The starting design was a nanobody (VHH) modelled against a GIY-YIG domain-containing protein from Planctobacterium marinum. All structures and changes in binding described here were computed, not measured.

Target sequence: MVAKTLMWFVYLLRVQQSQALYCGISNDLEARIASHRKGTGAKYLRNKPFELVWFMALEGRSLASKYEYQIKRLPKKEKERLVQNAPHPVHFDFSDQQ

Starting nanobody: QVQLQESGGGLEQPGGSLRLSCATSGVISSFNLIGWYRQAPGKQRELVATFLTESSTLYADFVEGRFTISRDNAKNTVYLQMNGLRPEDTAVYYCHAQRISPRRISVGNYWGQGTQVTVSS

Co-folded model of the target and the binder:
Amino acid sequence: MVAKTLMWFVYLLRVQQSQALYCGISNDLEARIASHRKGTGAKYLRNKPFELVWFMALEGRSLASKYEYQIKRLPKKEKERLVQNAPHPVHFDFSDQQ
Amino acid sequence: QVQLQESGGGLEQPGGSLRLSCATSGVISSFNLIGWYRQAPGKQRELVATFLTESSTLYADFVEGRFTISRDNAKNTVYLQMNGLRPEDTAVYYCHAQRISPRRISVGNYWGQGTQVTVSS
């Protein structure tokens, strides 16, 4: 119960035109992504197609904020390594739970 | 069916050292995150250290350079070397692994049973 209700996410979006990585946090990643797509989220992302390419789940907003700061400061090469290590649907199927 | 098994906890004096191990039943490189959390009585579970990639790690601020995370991919094992132990490090230490699917916006979290670390005051 506690882990489910306290989970926060640090995430990276790839902006398709510029290939830039945008970093944010949220306690409801699906809703936040939907908000960005509708143009009611971050101003930087309005009218810019993007794709969620990485995230990590953390217990609590304070921790998510700390690691958002650290992730943002990573060189682009290191951020790209995070994205490269994220599972690709072709290579992983999370729906195959027992 | 990922299983994580911690070992290496125990009782130590302030300033002492312990090395925790986490043996995994899965291929360690298949996880997006693998590392350590801890939980003291009455407190929320908190991150201690984790690999973000094979070469990038995050440490919590309270670690202050005293702990070092490492891994042995061939043995599917992650370690936490704990030096300069303090009474406030007393907690159950958990191995944690995470797999993600960005397209599905889904996450699998895997936790060990925990190992007790006690540092006398």
């Amino acid at each position: 119960m506690v882990a489910k209700t306290l989970m926060w996410f640090v995430y990276l979006l790839r902006v398709q035109q510029s290939q830039a990585l945008y970093c944010g946090i949220s306690n409801d990643l699906e809703a936040r992504i939907a908000s960005h797509r509708k143009g009611t989220g971050a101003k930087y992302l309005r009218n810019k197609p993007f794709e969620l390419v990485w995230f990590m789940a953390l217990e609590g907003r304070s921790l998510a904020s700390k690691y958002e700061y650290q992730i943002k400061r990573l060189p682009k090469k290191e951020k790209e390594r995070l994205v490269q290590n994220a599972p690709h649907p072709v290579h992983f199927d999370f729906s195959d739970q027992q | 069916q990922v299983q994580l098994q911690e070992s290496g906890g125990g009782l130590e004096q302030p300033g002492g050292s312990l090395r925790l191990s986490c043996a995994t039943s899965g291929v360690i490189s298949s996880f997006n995150l693998i590392g350590w959390y801890r939980q003291a009585p009455g407190k929320q579970r908190e991150l201690v250290a984790t690999f973000l990639t094979e070469s990038s790690t995050l440490y919590a601020d309270f670690v202050e350079g005293r702990f070092t995370i490492s891994r042995d991919n061939a043995k599917n094992t992650v370690y936490l070397q704990m030096n300069g132990l303090r009474p406030e490090d007393t907690a159950v230490y958990y191995c944690h692994a995470q797999r993600i699917s960005p397209r599905r916006i889904s996450v699998g979290n895997y936790w060990g049973q925990g190992t007790q670390v006690t540092v006398s005051s």

Residues are numbered sequentially along each chain, not by an antibody scheme. The binder's CDR3 lay across the target's strand residues Leu52 to Ala57 and reached its loop at Phe92 to Phe94. CDR2 met a helical surface including target Tyr67, Glu78 and Leu82, while CDR1 touched target Met56 and Pro87. In the binder's framework, Arg45 and Asp61 formed salt bridges with target Glu59 and Lys66. Each step was made on the current lead, the best design up to that point.

## Step 1: N32P/L33K/L52E

Binder Asn32 had rested against target Pro87, Leu33 against Met56, and Leu52 against Met56 and Leu82. In terms of predicted binding, N32P/L33K/L52E was a large setback from the starting design. No reliable pose emerged. Placing charges beside nonpolar Met56 was a plausible cause, though the proline could also have distorted CDR1.

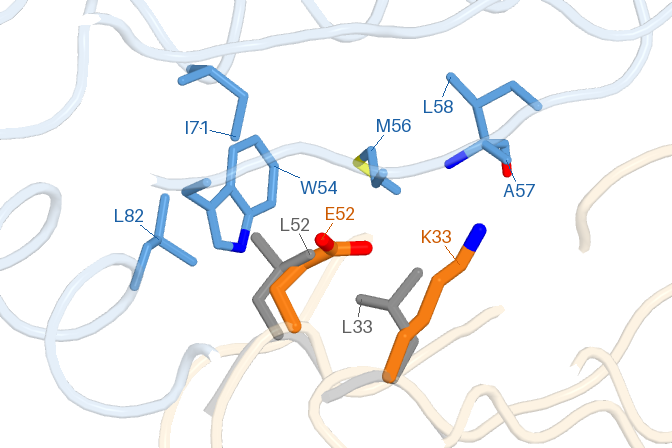
L52E and L33K overlaid on the starting pose near target Met56 and Leu82, with old side chains gray, new ones orange and target residues blue. In every panel, a dashed line is a polar contact in that particular model; some don't hold up in repeat predictions, and the text doesn't count them.

## Step 2: L52K

Binder Leu52, which contacted target Met56 and Leu82, was changed alone to lysine. In the L52K variant, the modelled interaction was greatly weakened, and the binder could not be placed with confidence. This hydrophobic patch probably offered nothing to repay the cost of stripping water from a charged group.

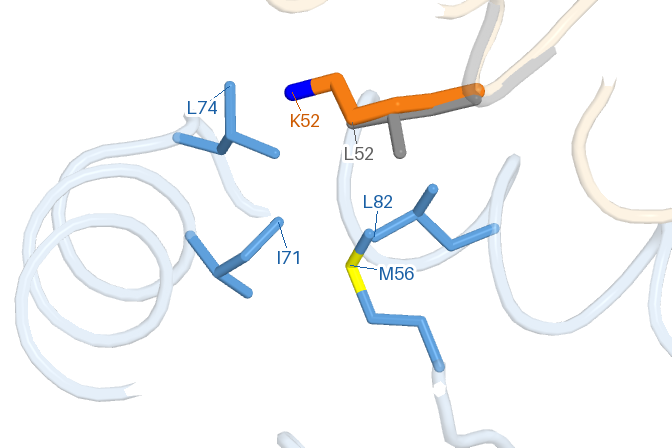
L52K overlaid on the starting pose, beside target Met56, Ile71, Leu74 and Leu82.

## Step 3: I105G

I105G removed a CDR3 side chain that had nestled against target Leu29, Glu30 and Leu52. The variant was predicted to bind less strongly than the current lead. Its pose was uncertain, but lost hydrophobic packing and a more flexible loop were both reasonable explanations.

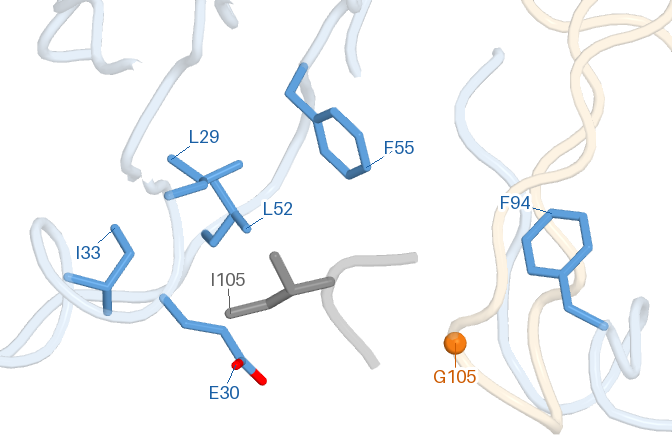
I105G overlaid on the starting pose, near target Leu29, Glu30 and Leu52.

## Step 4: S101D/I105A/N109Y

In CDR3, Ser101 had touched target Phe94, Ile105 had covered the patch around target Leu29, and Asn109 had grazed target Met7. The computed interaction of S101D/I105A/N109Y lost strength against the current lead, and no dependable pose was found. Shortening Ile105 may again have cost packing, although its effect could not be separated from the others.

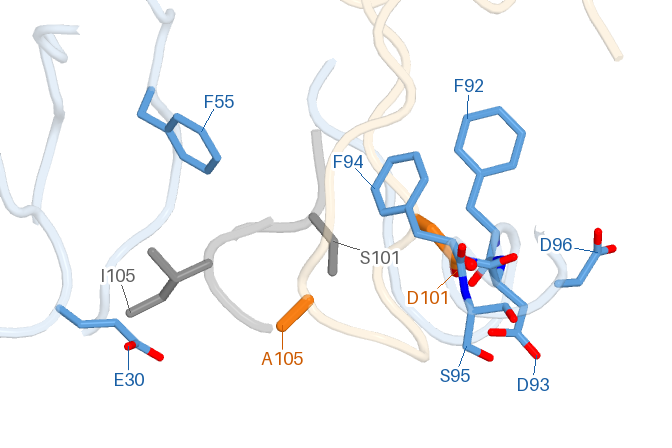
I105A and S101D overlaid on the starting pose, with target Glu30, Phe55, Asp93 and Phe94.

## Step 5: S56R

Binder Ser56 in CDR2 had formed a hydrogen bond with target Glu78. S56R was predicted to impair binding, and its contacts could not be assigned. Arginine might seem a natural partner for glutamate, but its long side chain may not have fitted where serine already reached.

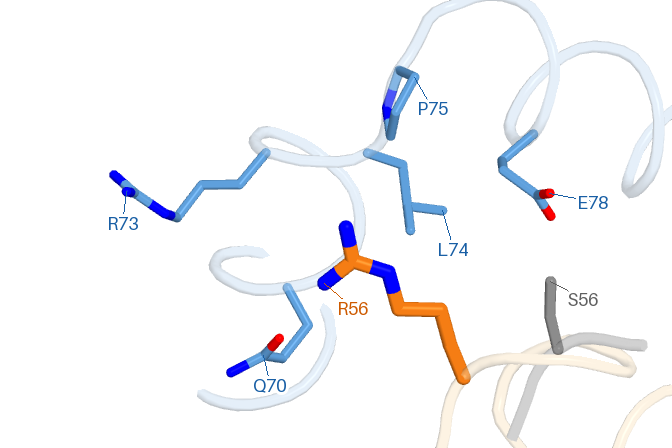
S56R beside target Arg73, Leu74 and Glu78.

## Step 6: Y59G/R99F/R103A

Binder Arg99 had lain against target Phe92 and Phe94, whereas Tyr59 only brushed target Tyr67 and Arg103 had no consistent partner. For predicted binding, Y59G/R99F/R103A was a move backward from the current lead. Without a trustworthy pose the cause remained open. Phenylalanine may have fitted less well than flexible arginine, or glycine may have loosened the strand supporting CDR2.

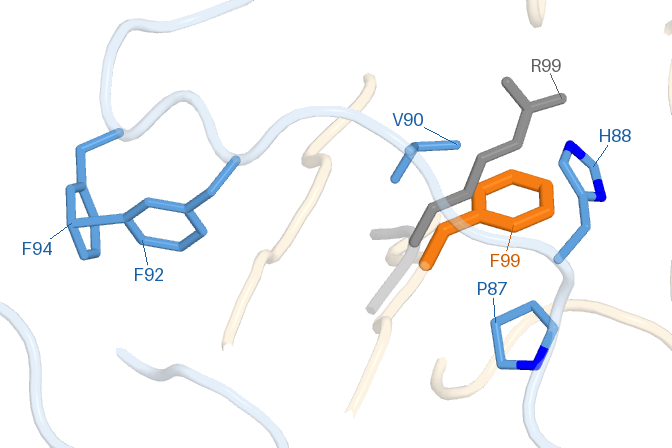
R99F near target Pro87, Phe92 and Phe94.

## Step 7: L52G/R104D/S106T

Binder Leu52 had contacted target Met56 and Leu82, Arg104 had paired with target Asp93, and Ser106 had skimmed target Phe55 and Phe94. In the L52G/R104D/S106T variant, the modelled interaction was weakened, leaving no well-defined pose. Loss of the leucine's packing or repulsion between the new aspartate and target Asp93 could have contributed.

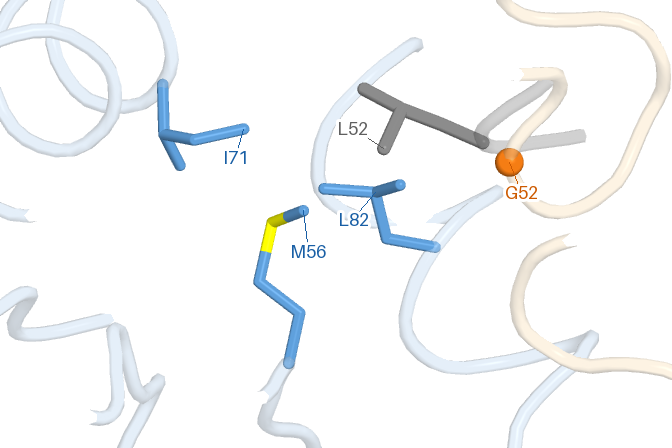
L52G overlaid on the starting pose, beside target Met56, Ile71 and Leu82.

## Step 8: L52I

L52I exchanged the binder leucine facing target Met56 and Leu82 for its isomer. The variant was expected to bind about as strongly as the starting design, which remained the current lead. Isoleucine only lightly touched target Leu74 and Leu82, and binder Thr53 lost its contact with target Asn85. Aliphatic character at this size apparently mattered more than exact shape.

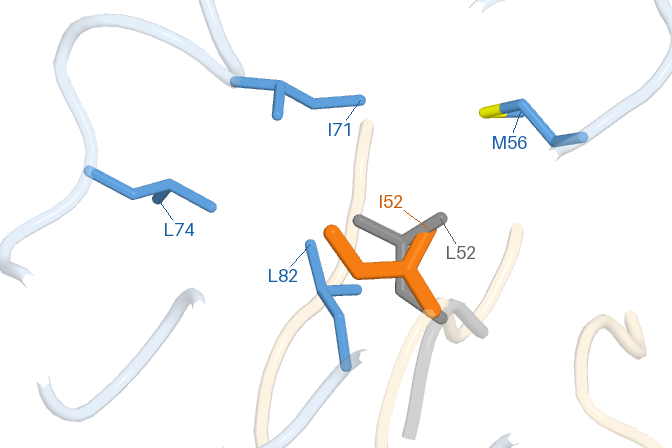
L52I among target Met56, Ile71, Leu74 and Leu82.

## Step 9: S56H

Binder Ser56, the hydrogen-bond partner of target Glu78, was changed to histidine. The predicted interaction of the S56H variant gained greatly in strength, and it became the current lead. His56 settled against target Leu74, binder Leu52 gained contact with target Ile71, and binder Thr53 parted from target Asn85. The compact ring probably covered nonpolar surface beyond serine's reach while remaining polar enough for the neighbouring glutamate, without arginine's length.

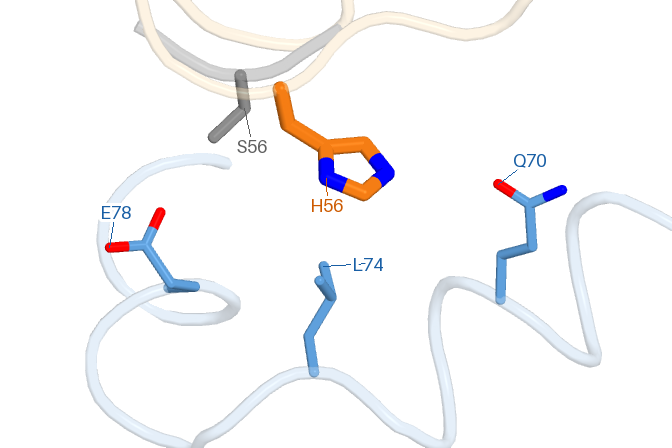
S56H beside target Gln70, Leu74 and Glu78.

## Step 10: L52Y/I100Y/I105S

In the S56H lead, binder Leu52 touched target Met56 and Ile71, Ile100 met target Trp54, Phe55 and Pro87, and Ile105 met target Leu29, Glu30 and Leu52. L52Y/I100Y/I105S was predicted to impair binding severely, and gave no reliable pose. The tyrosines may have crowded their sites while serine left its own underfilled, but no single mutation could be blamed.

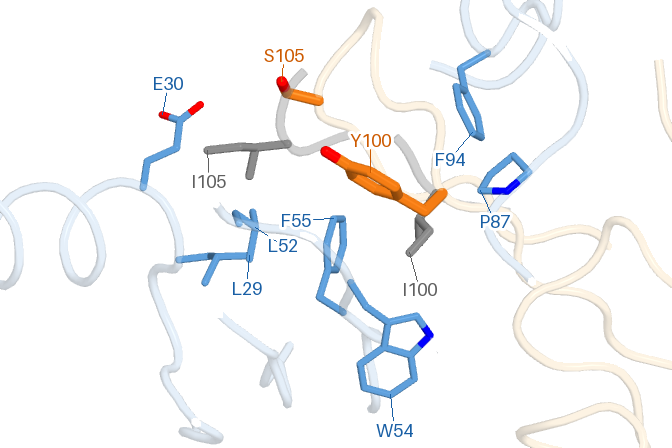
I100Y and I105S overlaid on the earlier pose, near target Leu29, Trp54, Phe55 and Pro87.

## Step 11: L52T/S106F/V107N

Binder Leu52 had faced target Met56 and Ile71, Ser106 had grazed target Phe55 and Phe94, and Val107 had rested on Phe55. In terms of computed binding, L52T/S106F/V107N fell far behind the current lead. The pose was unresolved. Making two hydrophobic contact residues more polar was a likely cost, and the added bulk at position 106 was another possibility.

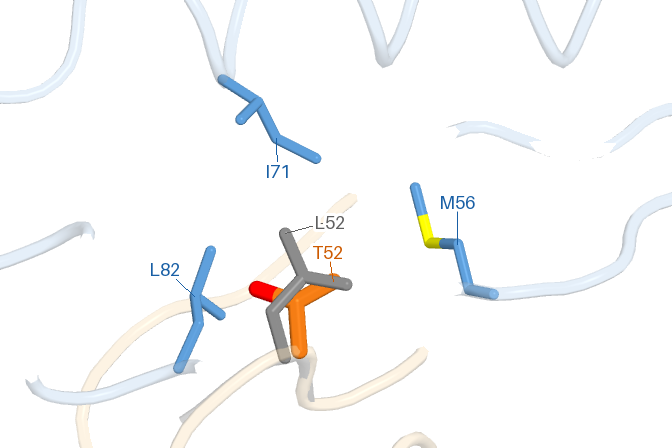
L52T overlaid on the earlier pose, beside target Met56, Ile71 and Leu82.

## Step 12: V107F

V107F enlarged the CDR3 valine that sat against target Phe55. In this variant the modelled interaction was strengthened, so V107F joined S56H in the current lead. The new ring reached target Met7, Phe9 and Ala57 as well as Phe55. Binder Tyr110 gained a hydrogen bond to the backbone of target Asp93, while binder Arg99 left target Phe94. Phenylalanine probably filled a hydrophobic surface on the strands that valine had only partly covered.

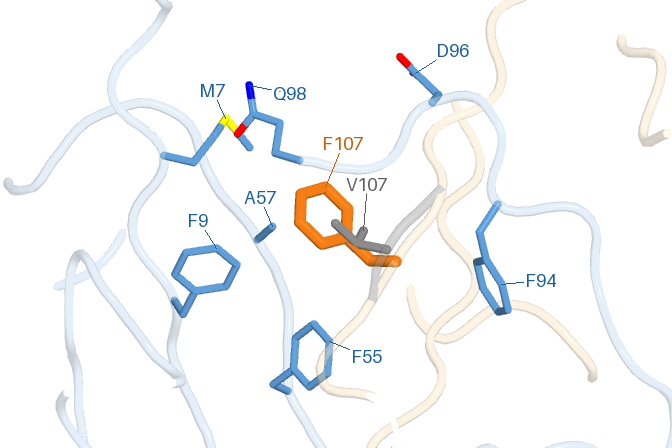
V107F with target Met7, Phe9, Phe55 and Ala57.

## Step 13: H56S/I100R/S101N

Binder His56 had lain against target Glu78, Ile100 against Trp54, Phe55 and Ala86, and Ser101 against Phe94. The predicted interaction of H56S/I100R/S101N lost much of its strength relative to the current lead. The binder shifted: Ser56 scarcely reached Glu78, Arg100 kept Phe55 and Ala86 but not Trp54, and Asn101 had no stable partner. Binder Leu52 moved from target Met56 and Ile71 to Tyr67, and the salt bridge from binder Asp61 to target Lys66 broke. Removing the histidine and introducing charge at position 100 may both have contributed.

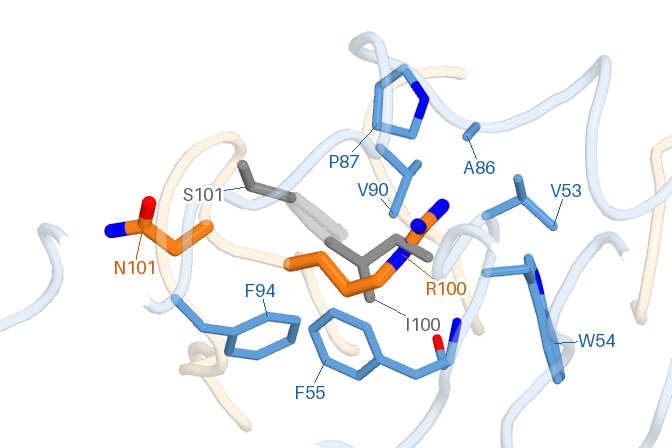
I100R and S101N near target Trp54, Phe55, Ala86 and Phe94.

## Step 14: I100R

Binder Ile100, in contact with target Trp54, Phe55 and Ala86, was next mutated alone. I100R was computed to impair binding sharply, with no dependable pose. This mutation was therefore sufficient for a large loss, probably because the aromatic site suited a compact nonpolar side chain better than a long charged one.

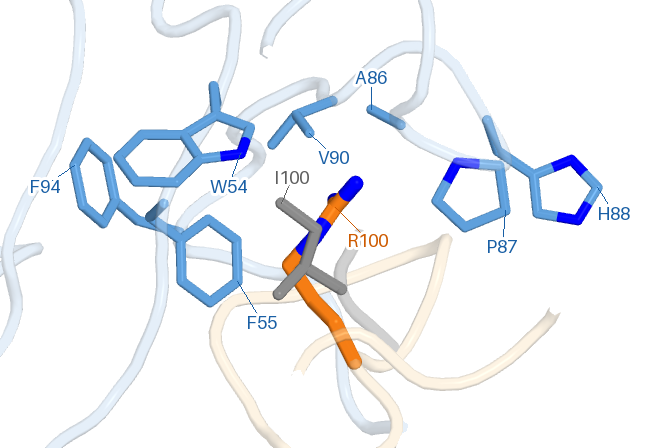
I100R beside target Trp54, Phe55, Ala86 and Pro87.

## Step 15: L58I

Binder Leu58 in CDR2 had leaned on target Tyr67. In terms of predicted binding, L58I was neither a gain nor a loss, and it was not carried forward. Isoleucine kept the Tyr67 contact, although binder Leu47 lost touch with target Leu63. Either aliphatic shape seemed adequate against the tyrosine ring.

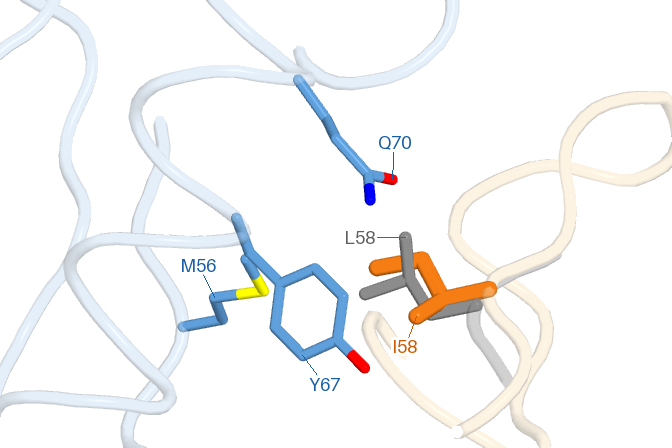
L58I near target Met56, Tyr67 and Gln70.

## Step 16: R104L

Binder Arg104, initially paired with target Asp93, had no persistent contact in the current lead. In the R104L variant, the modelled interaction was roughly preserved, and the lead kept its arginine. Leucine made new contacts with target Val90 and His91 without evident benefit, suggesting that the interface depended little on this side chain.

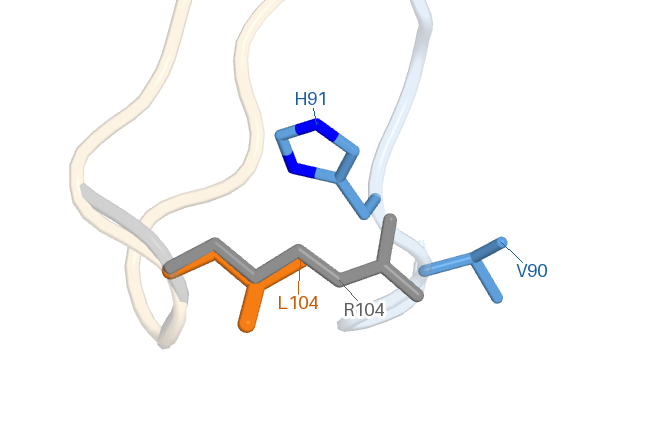
R104L beside target Val90 and His91.

## Step 17: N32F

In the current lead, binder Asn32 formed a hydrogen bond to the backbone of target Phe55. The N32F variant was predicted to bind far less strongly. Phenylalanine merely brushed target Pro87, and the pose shifted, separating binder Leu52, Arg99 and Tyr110 from target Ile71, Phe92 and Asp93, respectively. The small amide probably helped position the binder through a bond that the bulky ring could not make.

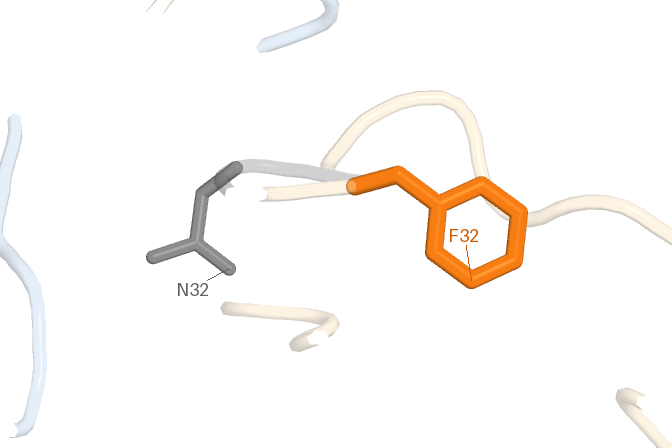
N32F with the earlier binder overlaid on the new pose and no target residue near enough to be drawn.

## Step 18: L33G/S101N/G108Y

Binder Leu33 had contacted target Met56, Ser101 had touched target Phe94, and Gly108 had only skimmed target Phe94 and Asp96. The computed interaction of L33G/S101N/G108Y gained strength over the current lead, and all three mutations were kept. Tyr108 lay against target Phe94 and Gln97, Asn101 retained Phe94, and Gly33 hardly reached Met56.

The pose also shifted. Binder Asn32 gained packing and a hydrogen bond with target Trp54, binder Leu52 traded target Met56 and Ile71 for Tyr67, and binder Leu47 left Tyr67. The tyrosine may have added useful aromatic packing while glycine made room for CDR1 to settle, but neither effect was isolated.

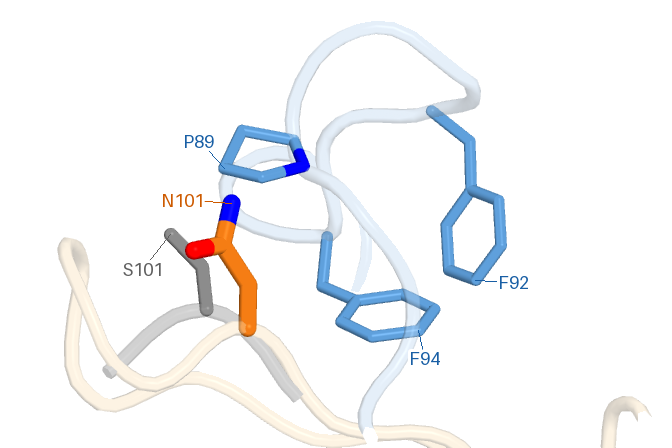
S101N near target Pro89, Phe92 and Phe94.

## The final design and what the predictions favor

The best design overall carried L33G/S56H/S101N/V107F/G108Y. It was predicted to bind far more strongly than the start, with a confidently modelled interface.

Final sequence: QVQLQESGGGLEQPGGSLRLSCATSGVISSFNGIGWYRQAPGKQRELVATFLTESHTLYADFVEGRFTISRDNAKNTVYLQMNGLRPEDTAVYYCHAQRINPRRISFYNYWGQGTQVTVSS

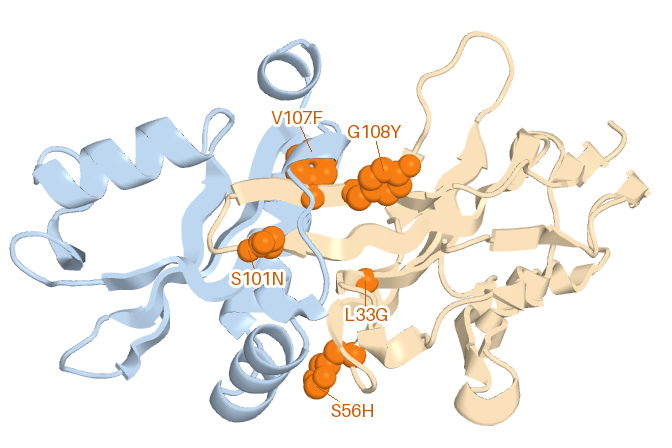
The whole final complex, with the target pale blue, the binder pale orange and side chains that differ from the start as orange spheres.

The predictions favored a CDR3 that covered the target's hydrophobic surface: isoleucine at binder position 100 against target Trp54 and Phe55, isoleucine at 105 against target Leu29 and Leu52, and phenylalanine at 107 across target Met7, Phe9, Phe55 and Ala57. Tyrosine at 108, beside target Phe94, was supported only in combination with binder Gly33 and Asn101.

Outside CDR3, they favored histidine at binder position 56, which in the final complex touched target Leu74 and hydrogen-bonded to Glu78, and asparagine at 32, bonded to target Trp54 and the Phe55 backbone. Leucine or isoleucine served at binder positions 52 and 58, and position 104 accepted arginine or leucine.

The predictions argued against charge at binder positions 52 and 100, arginine at 56, a bulky nonpolar ring at 32 and removal of the side chain at 105. Added size appeared to help where a ring could reach nearby nonpolar surface while leaving the existing anchors in place.